Q: The target is a bacterial nucleotidyltransferase domain-containing protein: MDIESIKNIVAQWADSEPLVTKAYIFGSRARGDYRKDSDLDVAIEIEMEPGDESKLATWLCEKQGLEESLSRLIPYDLQLEYLNGDETPNVLSGVERESRPGKTGQWHK

The starting minibinder is: QNFDYSELELSDEALARMRSFPPEIQDPMWKELRRYARDLLGLPPPDEPIVMTPENKAIFRAKYPFAFAQIMAEIRRNVAAR

Backbone model:
Amino acid sequence: MDIESIKNIVAQWADSEPLVTKAYIFGSRARGDYRKDSDLDVAIEIEMEPGDESKLATWLCEKQGLEESLSRLIPYDLQLEYLNGDETPNVLSGVERESRPGKTGQWHK
Amino acid sequence: QNFDYSELELSDEALARMRSFPPEIQDPMWKELRRYARDLLGLPPPDEPIVMTPENKAIFRAKYPFAFAQIMAEIRRNVAAR
């Protein structure tokens, strides 16, 4: 599957998920130096579910369902990462380096 | 279950709070806090599955609304003090 097909799948998935506000493809598949068996790396920003204490609490509760729904749509092992600005500096650095605003692998609601 | 919290460098109070949760809630909380702490330190994420069943999700949201945020704040302070 080519990167443009993957981008369309992730975009449609993110649009279908009320909690997801932004999604980024990053890692080896965004760079183009992937192997056939490489994971798909996706970072997402989410809304906080009303009543939750933080976005990370929402992520703890909803991560598994989000992973399952996207994994059904792609033929790769999924690495779904939580992105929350400076609170997730390692994930943020990977996204900034390997996914660019208005470019390949970035979606906004 | 014997959870090794040493990586998080939590205070005695925070450790006691973590250990007061039922094991089925404590496990996914520990795993997410560990991933969070490792991200703050620039370390690779642990290769551990995180399972939050619908039943445990409901229990977590009903019984423990502020505990996770308090422990996260302690972790952030500990990393910042390094």
């Amino acid at each position: 599957m080519d990167i443009e097909s993957i981008k369309n799948i992730v975009a449609q998935w993110a649009d279908s998920e009320p909690l997801v506000t932004k999604a980024y493809i990053f890692g080896s598949r965004a760079r183009g130096d992937y192997r056939k068996d490489s994971d798909l790396d996706v970072a997402i920003e989410i809304e906080m579910e009303p009543g939750d204490e933080s976005k990370l609490a929402t992520w703890l509760c909803e991560k598994q369902g989000l992973e399952e729904s996207l994994s059904r749509l792609i033929p790769y092992d999924l690495q779904l990462e939580y992105l929350n600005g400076d609170e997730t500096p390692n994930v943020l650095s990977g996204v900034e380096r390997e996914s660019r605003p208005g470019k390949t692998g970035q979606w906004h609601k | 279950q014997n959870f090794d919290y040493s990586e998080l460098e939590l205070s005695d109070e925070a450790l006691a709070r973590m250990r007061s949760f039922p094991p089925e809630i404590q496990d996914p909380m520990w795993k997410e806090l560990r991933r969070y702490a490792r991200d703050l330190l620039g370390l690779p994420p642990p290769d551990e599955p995180i399972v939050m069943t619908p039943e445990n999700k409901a229990i977590f949201r009903a019984k423990y609304p502020f505990a996770f945020a308090q422990i996260m704040a302690e972790i952030r302070r500990n990393v910042a003090a390094r």

A: Every structure and outcome here is a computer prediction, not a laboratory measurement.

Q: Does tryptophan in place of the binder's Arg35, with isoleucine in place of Phe68, enhance binding?

A: No, predicted binding falls sharply, and the complex cannot be modelled reliably. Arg35, in helix 2, forms a salt bridge with target Glu81, while Phe68, in helix 3, lies against target Glu53, Leu56, Ala57 and Leu60. Losing either the charge or the broad ring could be responsible.

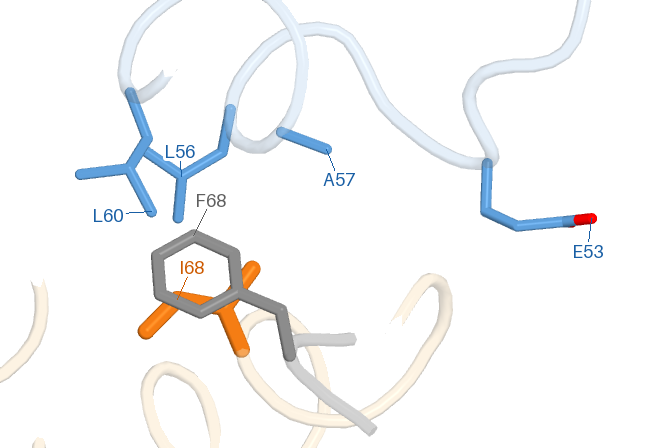
Isoleucine in place of Phe68 near target Glu53, Leu56, Ala57 and Leu60, with the old side chain gray, the new one orange and the target blue. Each close-up shows one of several predicted models, with close polar atoms joined by dashes; a bond that most other predictions lack is treated as absent in the text.

Q: With serine in place of Asp39, does the design retain less affinity than the incumbent?

A: Yes, far less is predicted, with no dependable binding position. Asp39, in helix 2, hydrogen-bonds to the backbone of target Asn90 and Val91. Short, uncharged serine probably cannot replace it there.

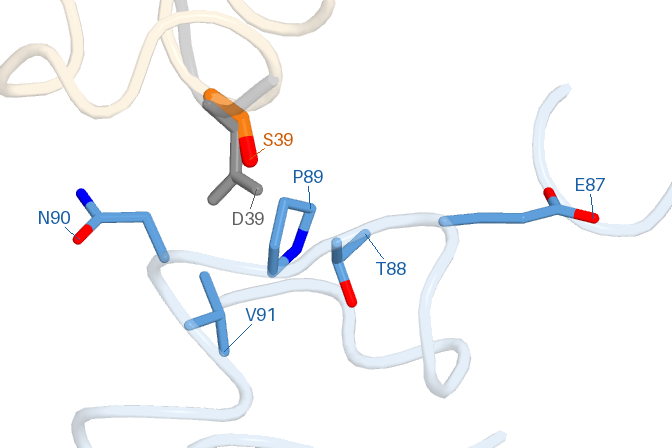
Serine in place of Asp39, overlaid on the earlier pose, with target Glu87 through Val91.

Q: Can you tell me whether phenylalanine in place of Leu40 improves or worsens binding?

A: It worsens predicted binding greatly. Leu40, in helix 2, rests against target Pro89. A flat, rigid ring may fit there poorly, though the model is too uncertain to show it.

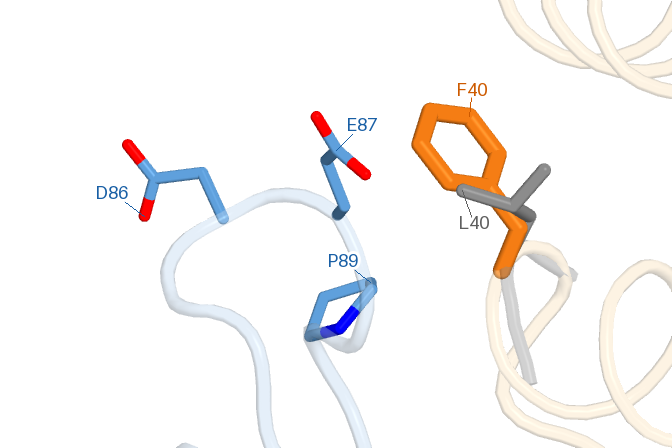
Phenylalanine in place of Leu40, with target Asp86, Glu87 and Pro89.

Q: How does methionine in place of Glu32 look?

A: Promising: predicted binding improves, and this becomes the incumbent. Glu32, in helix 2, hydrogen-bonds to target Trp59, touches Leu60 and pairs with Lys63. Methionine gives up the polar bonds but nestles against target Leu56, Trp59 and Leu60, a greasy patch that seems to prefer a flexible nonpolar chain.

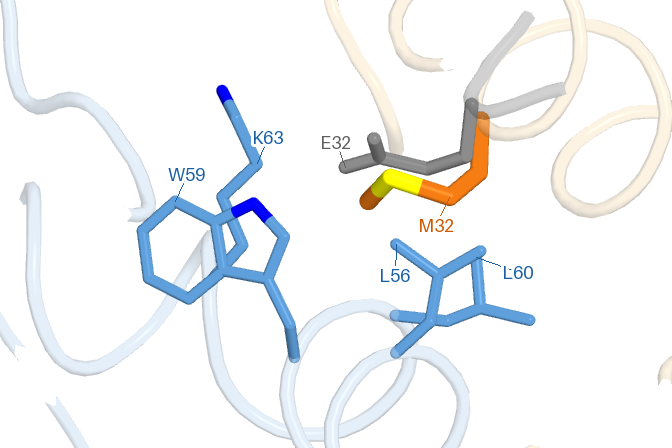
Methionine in place of Glu32, with target Leu56, Trp59, Leu60 and Lys63.

Q: Should leucine in place of Ile50, with valine in place of Arg61, be avoided?

A: Yes, predicted binding collapses, leaving no trustworthy complex. Ile50, in a loop, only grazes target Leu60 and Gln64. Arg61, in helix 3, forms salt bridges with target Asp52 and Glu62, which valine cannot do. That is the likelier cause, but it is not isolated.

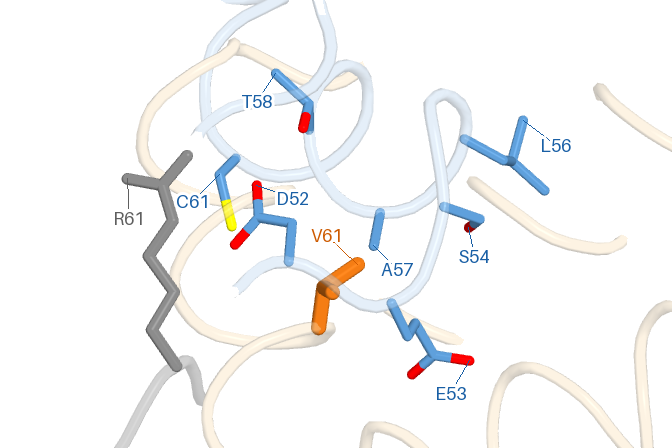
Valine in place of Arg61, overlaid on the earlier pose, with target residues including Asp52 and Cys61.

Q: Does phenylalanine in place of Leu40, with glycine in place of Ala67, enhance binding?

A: No, the prediction is far worse, with no settled placement. Ala67, in helix 3, hydrogen-bonds through its backbone to target Glu53, and glycine may loosen that helix. However, Phe40 alone was already very damaging in the starting design.

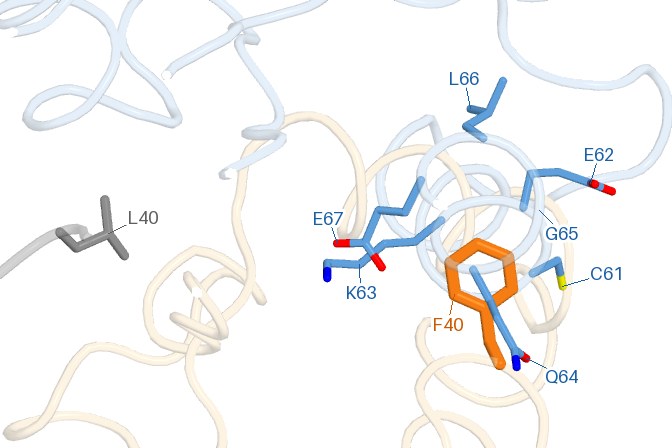
Phenylalanine in place of Leu40, overlaid on the earlier pose, with target Cys61 through Glu67.

Q: With Met32 present, does serine in place of Asp39 leave less affinity than the incumbent has?

A: Yes, less is predicted. Serine trades the bonds to target Asn90 and Val91 for a hydrogen bond to the backbone of target Glu87, and binder Leu40 loses touch with target Pro89. The exchange apparently does not pay.

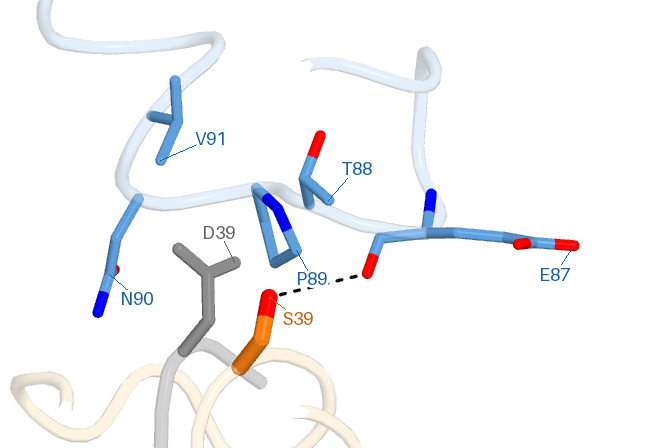
Serine in place of Asp39, with target Glu87 through Val91.

Q: Does isoleucine in place of Leu40, with valine in place of Ile50, improve or worsen binding?

A: It worsens predicted binding greatly. Leucine's snug contact with target Pro89 dwindles to a brush with Pro89 and Glu87, perhaps because isoleucine branches nearer the backbone. Val50 only skims target Leu60 and no longer reaches Gln64. Either could contribute.

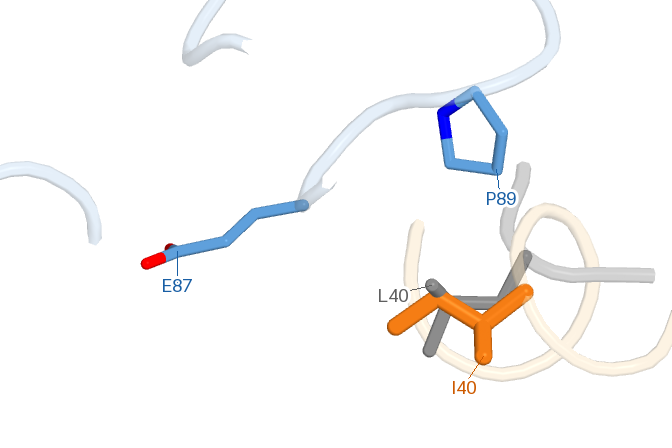
Isoleucine in place of Leu40, with target Glu87 and Pro89.

Q: How does glutamine in place of Phe68 look?

A: Unremarkable, with predicted binding about unchanged, so Phe68 stays. Glutamine loses the ring's contact with target Leu60 but hydrogen-bonds to target Ser54 and the backbone of Ala57. Binder Ala69 also loses its backbone bond to target Glu53. The gains seem to balance the losses.

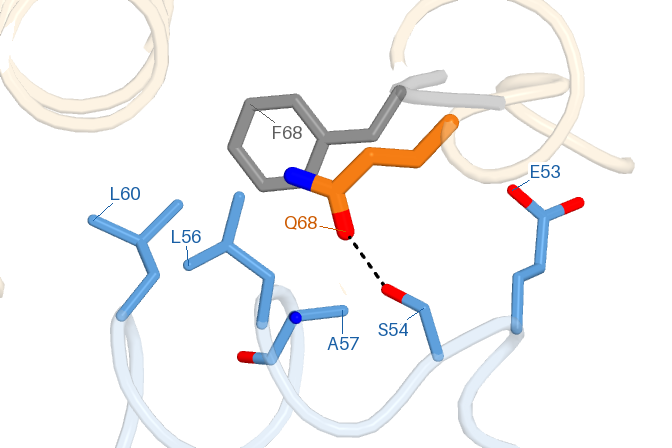
Glutamine in place of Phe68, with target Glu53, Ser54, Leu56, Ala57 and Leu60.

Q: Should tryptophan in place of Phe66 be avoided?

A: Not necessarily; it is predicted to be neutral, and is not kept. In the incumbent, this helix 3 residue hardly reaches target Glu53. The larger ring makes fuller contact, but covering a charged side chain may earn little.

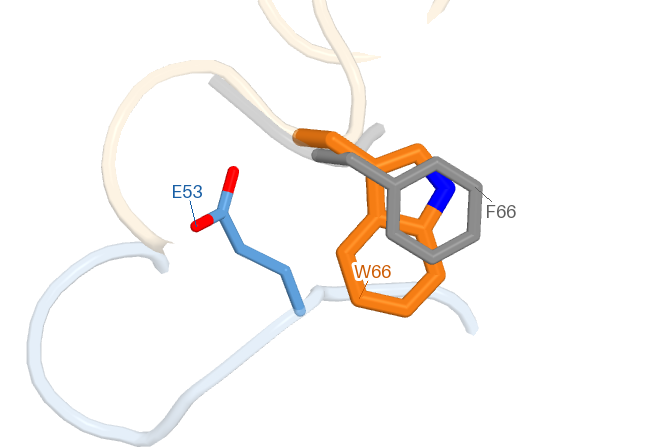
Tryptophan in place of Phe66, with target Glu53.

Q: Does arginine in place of Phe66, with glutamate in place of Met72, enhance binding?

A: Yes, predicted binding improves, making this the incumbent. Arg66 still only grazes target Glu53, though its charge suits that acidic area. Glu72, in helix 3, keeps methionine's contact with target Leu56 and adds a hydrogen bond to Ser54, despite sitting near the negative Glu87.

Elsewhere, binder Tyr36 gains a hydrogen bond to target Glu87, and the backbone of binder Leu43 bonds to target Asn90. Binder Pro65 meets target Glu53, which loses its bonds to the backbone of binder Phe68 and Ala69. Neither substitution can take the credit alone.

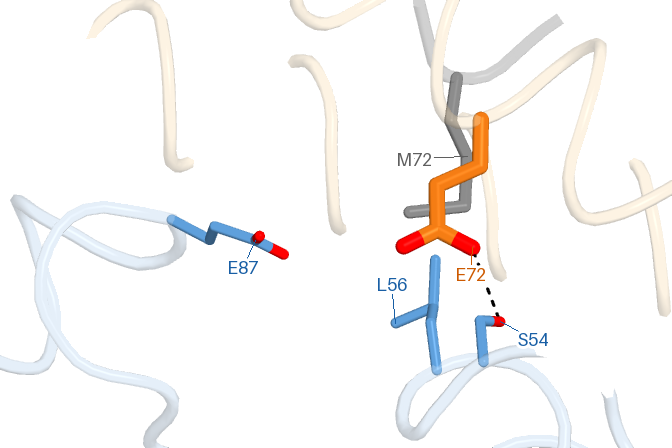
Glutamate in place of Met72, with target Ser54, Leu56 and Glu87.

Q: With serine in place of Asp39 and glutamate in place of Pro49, is less affinity retained?

A: No, about the same is predicted, and the incumbent stays. Serine again bonds to the backbone of target Glu87, while loop position 49 makes no lasting contact either way. Binder Gly42 takes over from Leu43 in bonding to target Asn90. Binder Arg35 loses its salt bridge, and Arg76 its close contact with target Glu87.

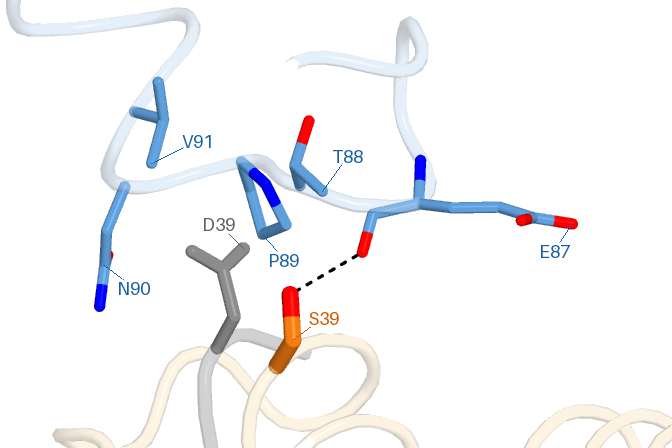
Serine in place of Asp39, with target Glu87 through Val91.

Q: Does serine in place of Asp39 alone improve or worsen this incumbent?

A: Neither; it looks neutral in the prediction and is not kept, so Glu49 was apparently not compensating. Serine and Gly42 make the same bonds as before. The interface with Arg66 and Glu72 seems to depend less on Asp39.

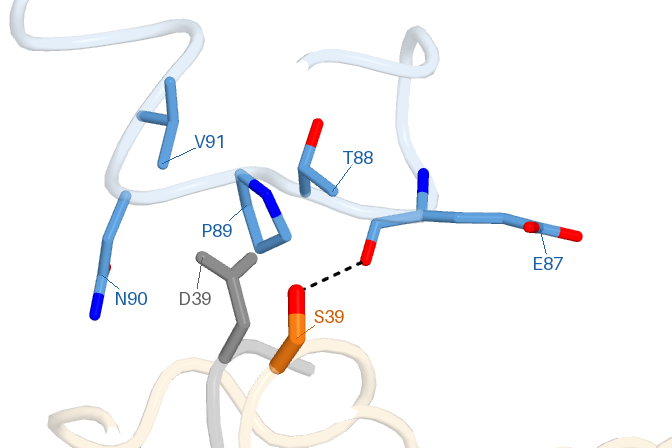
Serine in place of Asp39, with target Glu87, Thr88, Pro89, Asn90 and Val91.

Q: How does leucine in place of Val51, with valine in place of Lys57, look?

A: Poor; predicted binding deteriorates sharply, and the binder's position becomes uncertain. Val51, in a loop, only brushes target Gln64. Lys57, in helix 3, lies against target Cys61 and forms a salt bridge with Glu62, so losing its reach and charge is the stronger suspect.

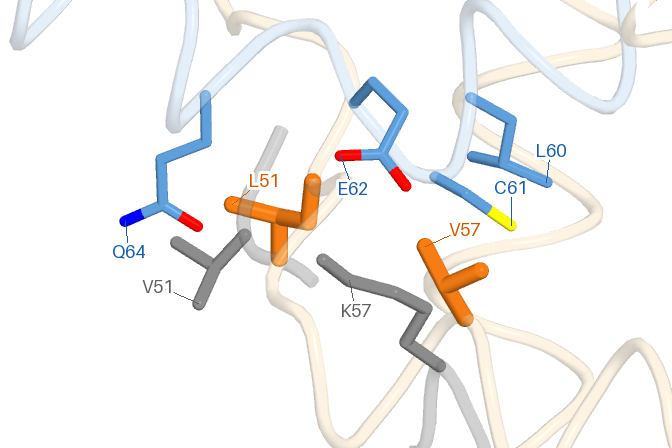
Valine in place of Lys57 and leucine in place of Val51, overlaid on the earlier pose, with target Leu60, Cys61, Glu62 and Gln64.

Q: Should leucine in place of Ala69 be avoided?

A: Not necessarily; the prediction is neutral, and Ala69 stays. Both side chains touch target Glu53 from helix 3, so the extra bulk finds no new partner. Binder Leu43 loses its bond to target Asn90.

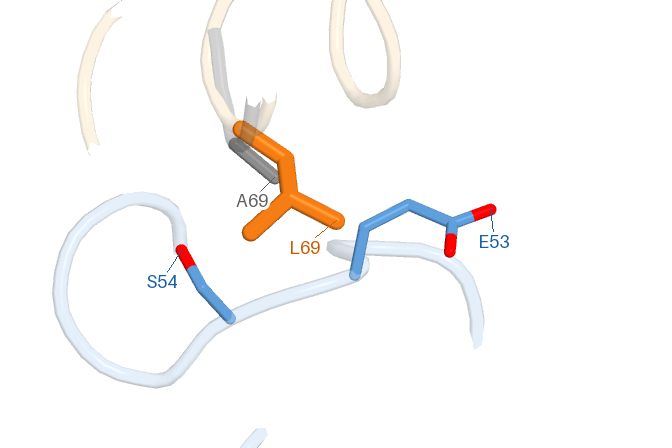
Leucine in place of Ala69, with target Glu53 and Ser54.

Q: Does tryptophan in place of Leu40, with asparagine in place of Ile50, enhance binding?

A: No, it reduces predicted binding. Tryptophan keeps leucine's contacts with target Glu87 and Pro89, while Asn50 only skims target Leu60. The hydrogen bonds from binder Tyr36 and Leu43 disappear, suggesting that one or both substitutions disturb their neighbors.

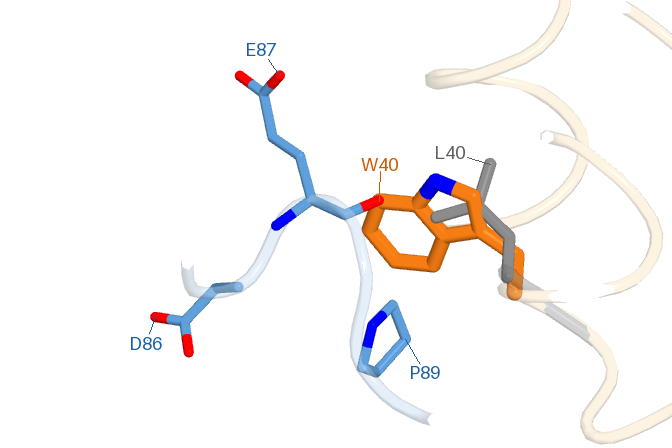
Tryptophan in place of Leu40, with target Asp86, Glu87 and Pro89.

Q: With arginine in place of Leu40 and lysine in place of Arg61, is less affinity retained?

A: Yes, far less is predicted, and no reliable complex emerges. Arginine puts a charge where leucine meets target Pro89. Lysine stays positive but may not span target Asp52 and Glu62 as arginine does. Their effects cannot be separated.

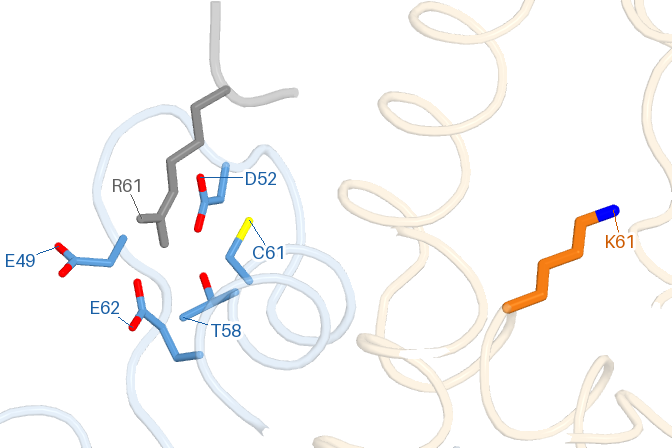
Lysine in place of Arg61, overlaid on the earlier pose, with target Glu49, Asp52, Thr58, Cys61 and Glu62.

Q: Does glutamate in place of Asp39 improve or worsen binding?

A: Neither, according to the prediction, so Asp39 stays. The longer acid preserves the hydrogen bonds to the backbone of target Asn90 and Val91 and also touches Pro89, so it appears to do the same job.

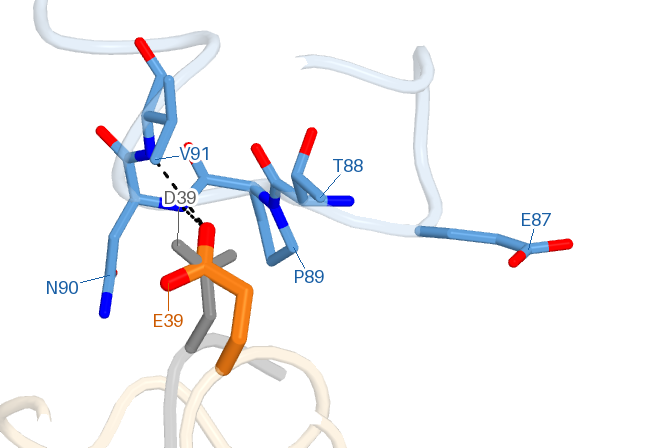
Glutamate in place of Asp39, with target Glu87 through Val91.

Q: How does asparagine in place of Leu43, with tyrosine in place of Lys57, look?

A: Poor; predicted binding drops steeply, with no credible arrangement. Leu43, in a loop, bonds to target Asn90 through its backbone, which asparagine could also do. Tyrosine cannot replace lysine's salt bridge to target Glu62, making it the more plausible cause, though an unproven one.

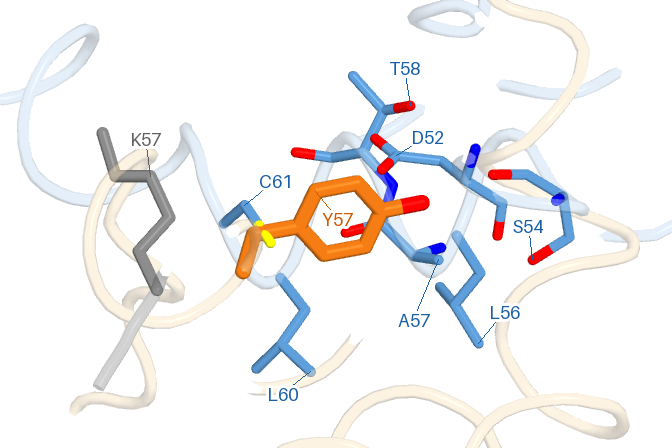
Tyrosine in place of Lys57, overlaid on the earlier pose, with target residues including Leu60 and Cys61.

Q: Which design is best overall?

A: The one carrying Met32, Arg66 and Glu72, which has a confidently modelled interface and is predicted to bind far better than the start: QNFDYSELELSDEALARMRSFPPEIQDPMWKMLRRYARDLLGLPPPDEPIVMTPENKAIFRAKYPRAFAQIEAEIRRNVAAR

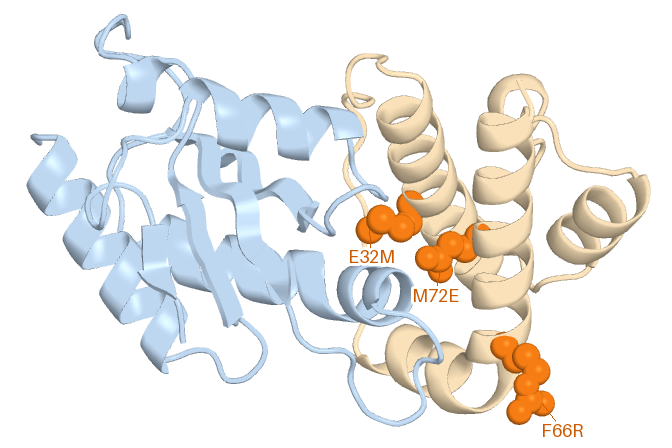
The final complex, with the target pale blue, the binder pale orange and the side chains that differ from the start as orange spheres.

Q: What does this target want from a binder?

A: The predictions favor nonpolar cover for target Leu56, Trp59 and Leu60, notably methionine at binder position 32. Phe68 contributes there too, although glutamine does about as well with hydrogen bonds.

Around that patch, they favor keeping binder Lys57 and Arg61 facing target Glu62 and Asp52, and Arg35 facing target Glu81, though these were only changed alongside other residues. Arg66 and Glu72 are favored as a pair.

At target Glu87 through Val91, they favor leucine at binder position 40 and an acid at 39, with serine tolerated only once that pair is present. Extra bulk at 66 or 69 brings no predicted gain. The main things to avoid are removing the positive charge at 57 or 61 and replacing Leu40, since every design that does so is predicted to bind worse.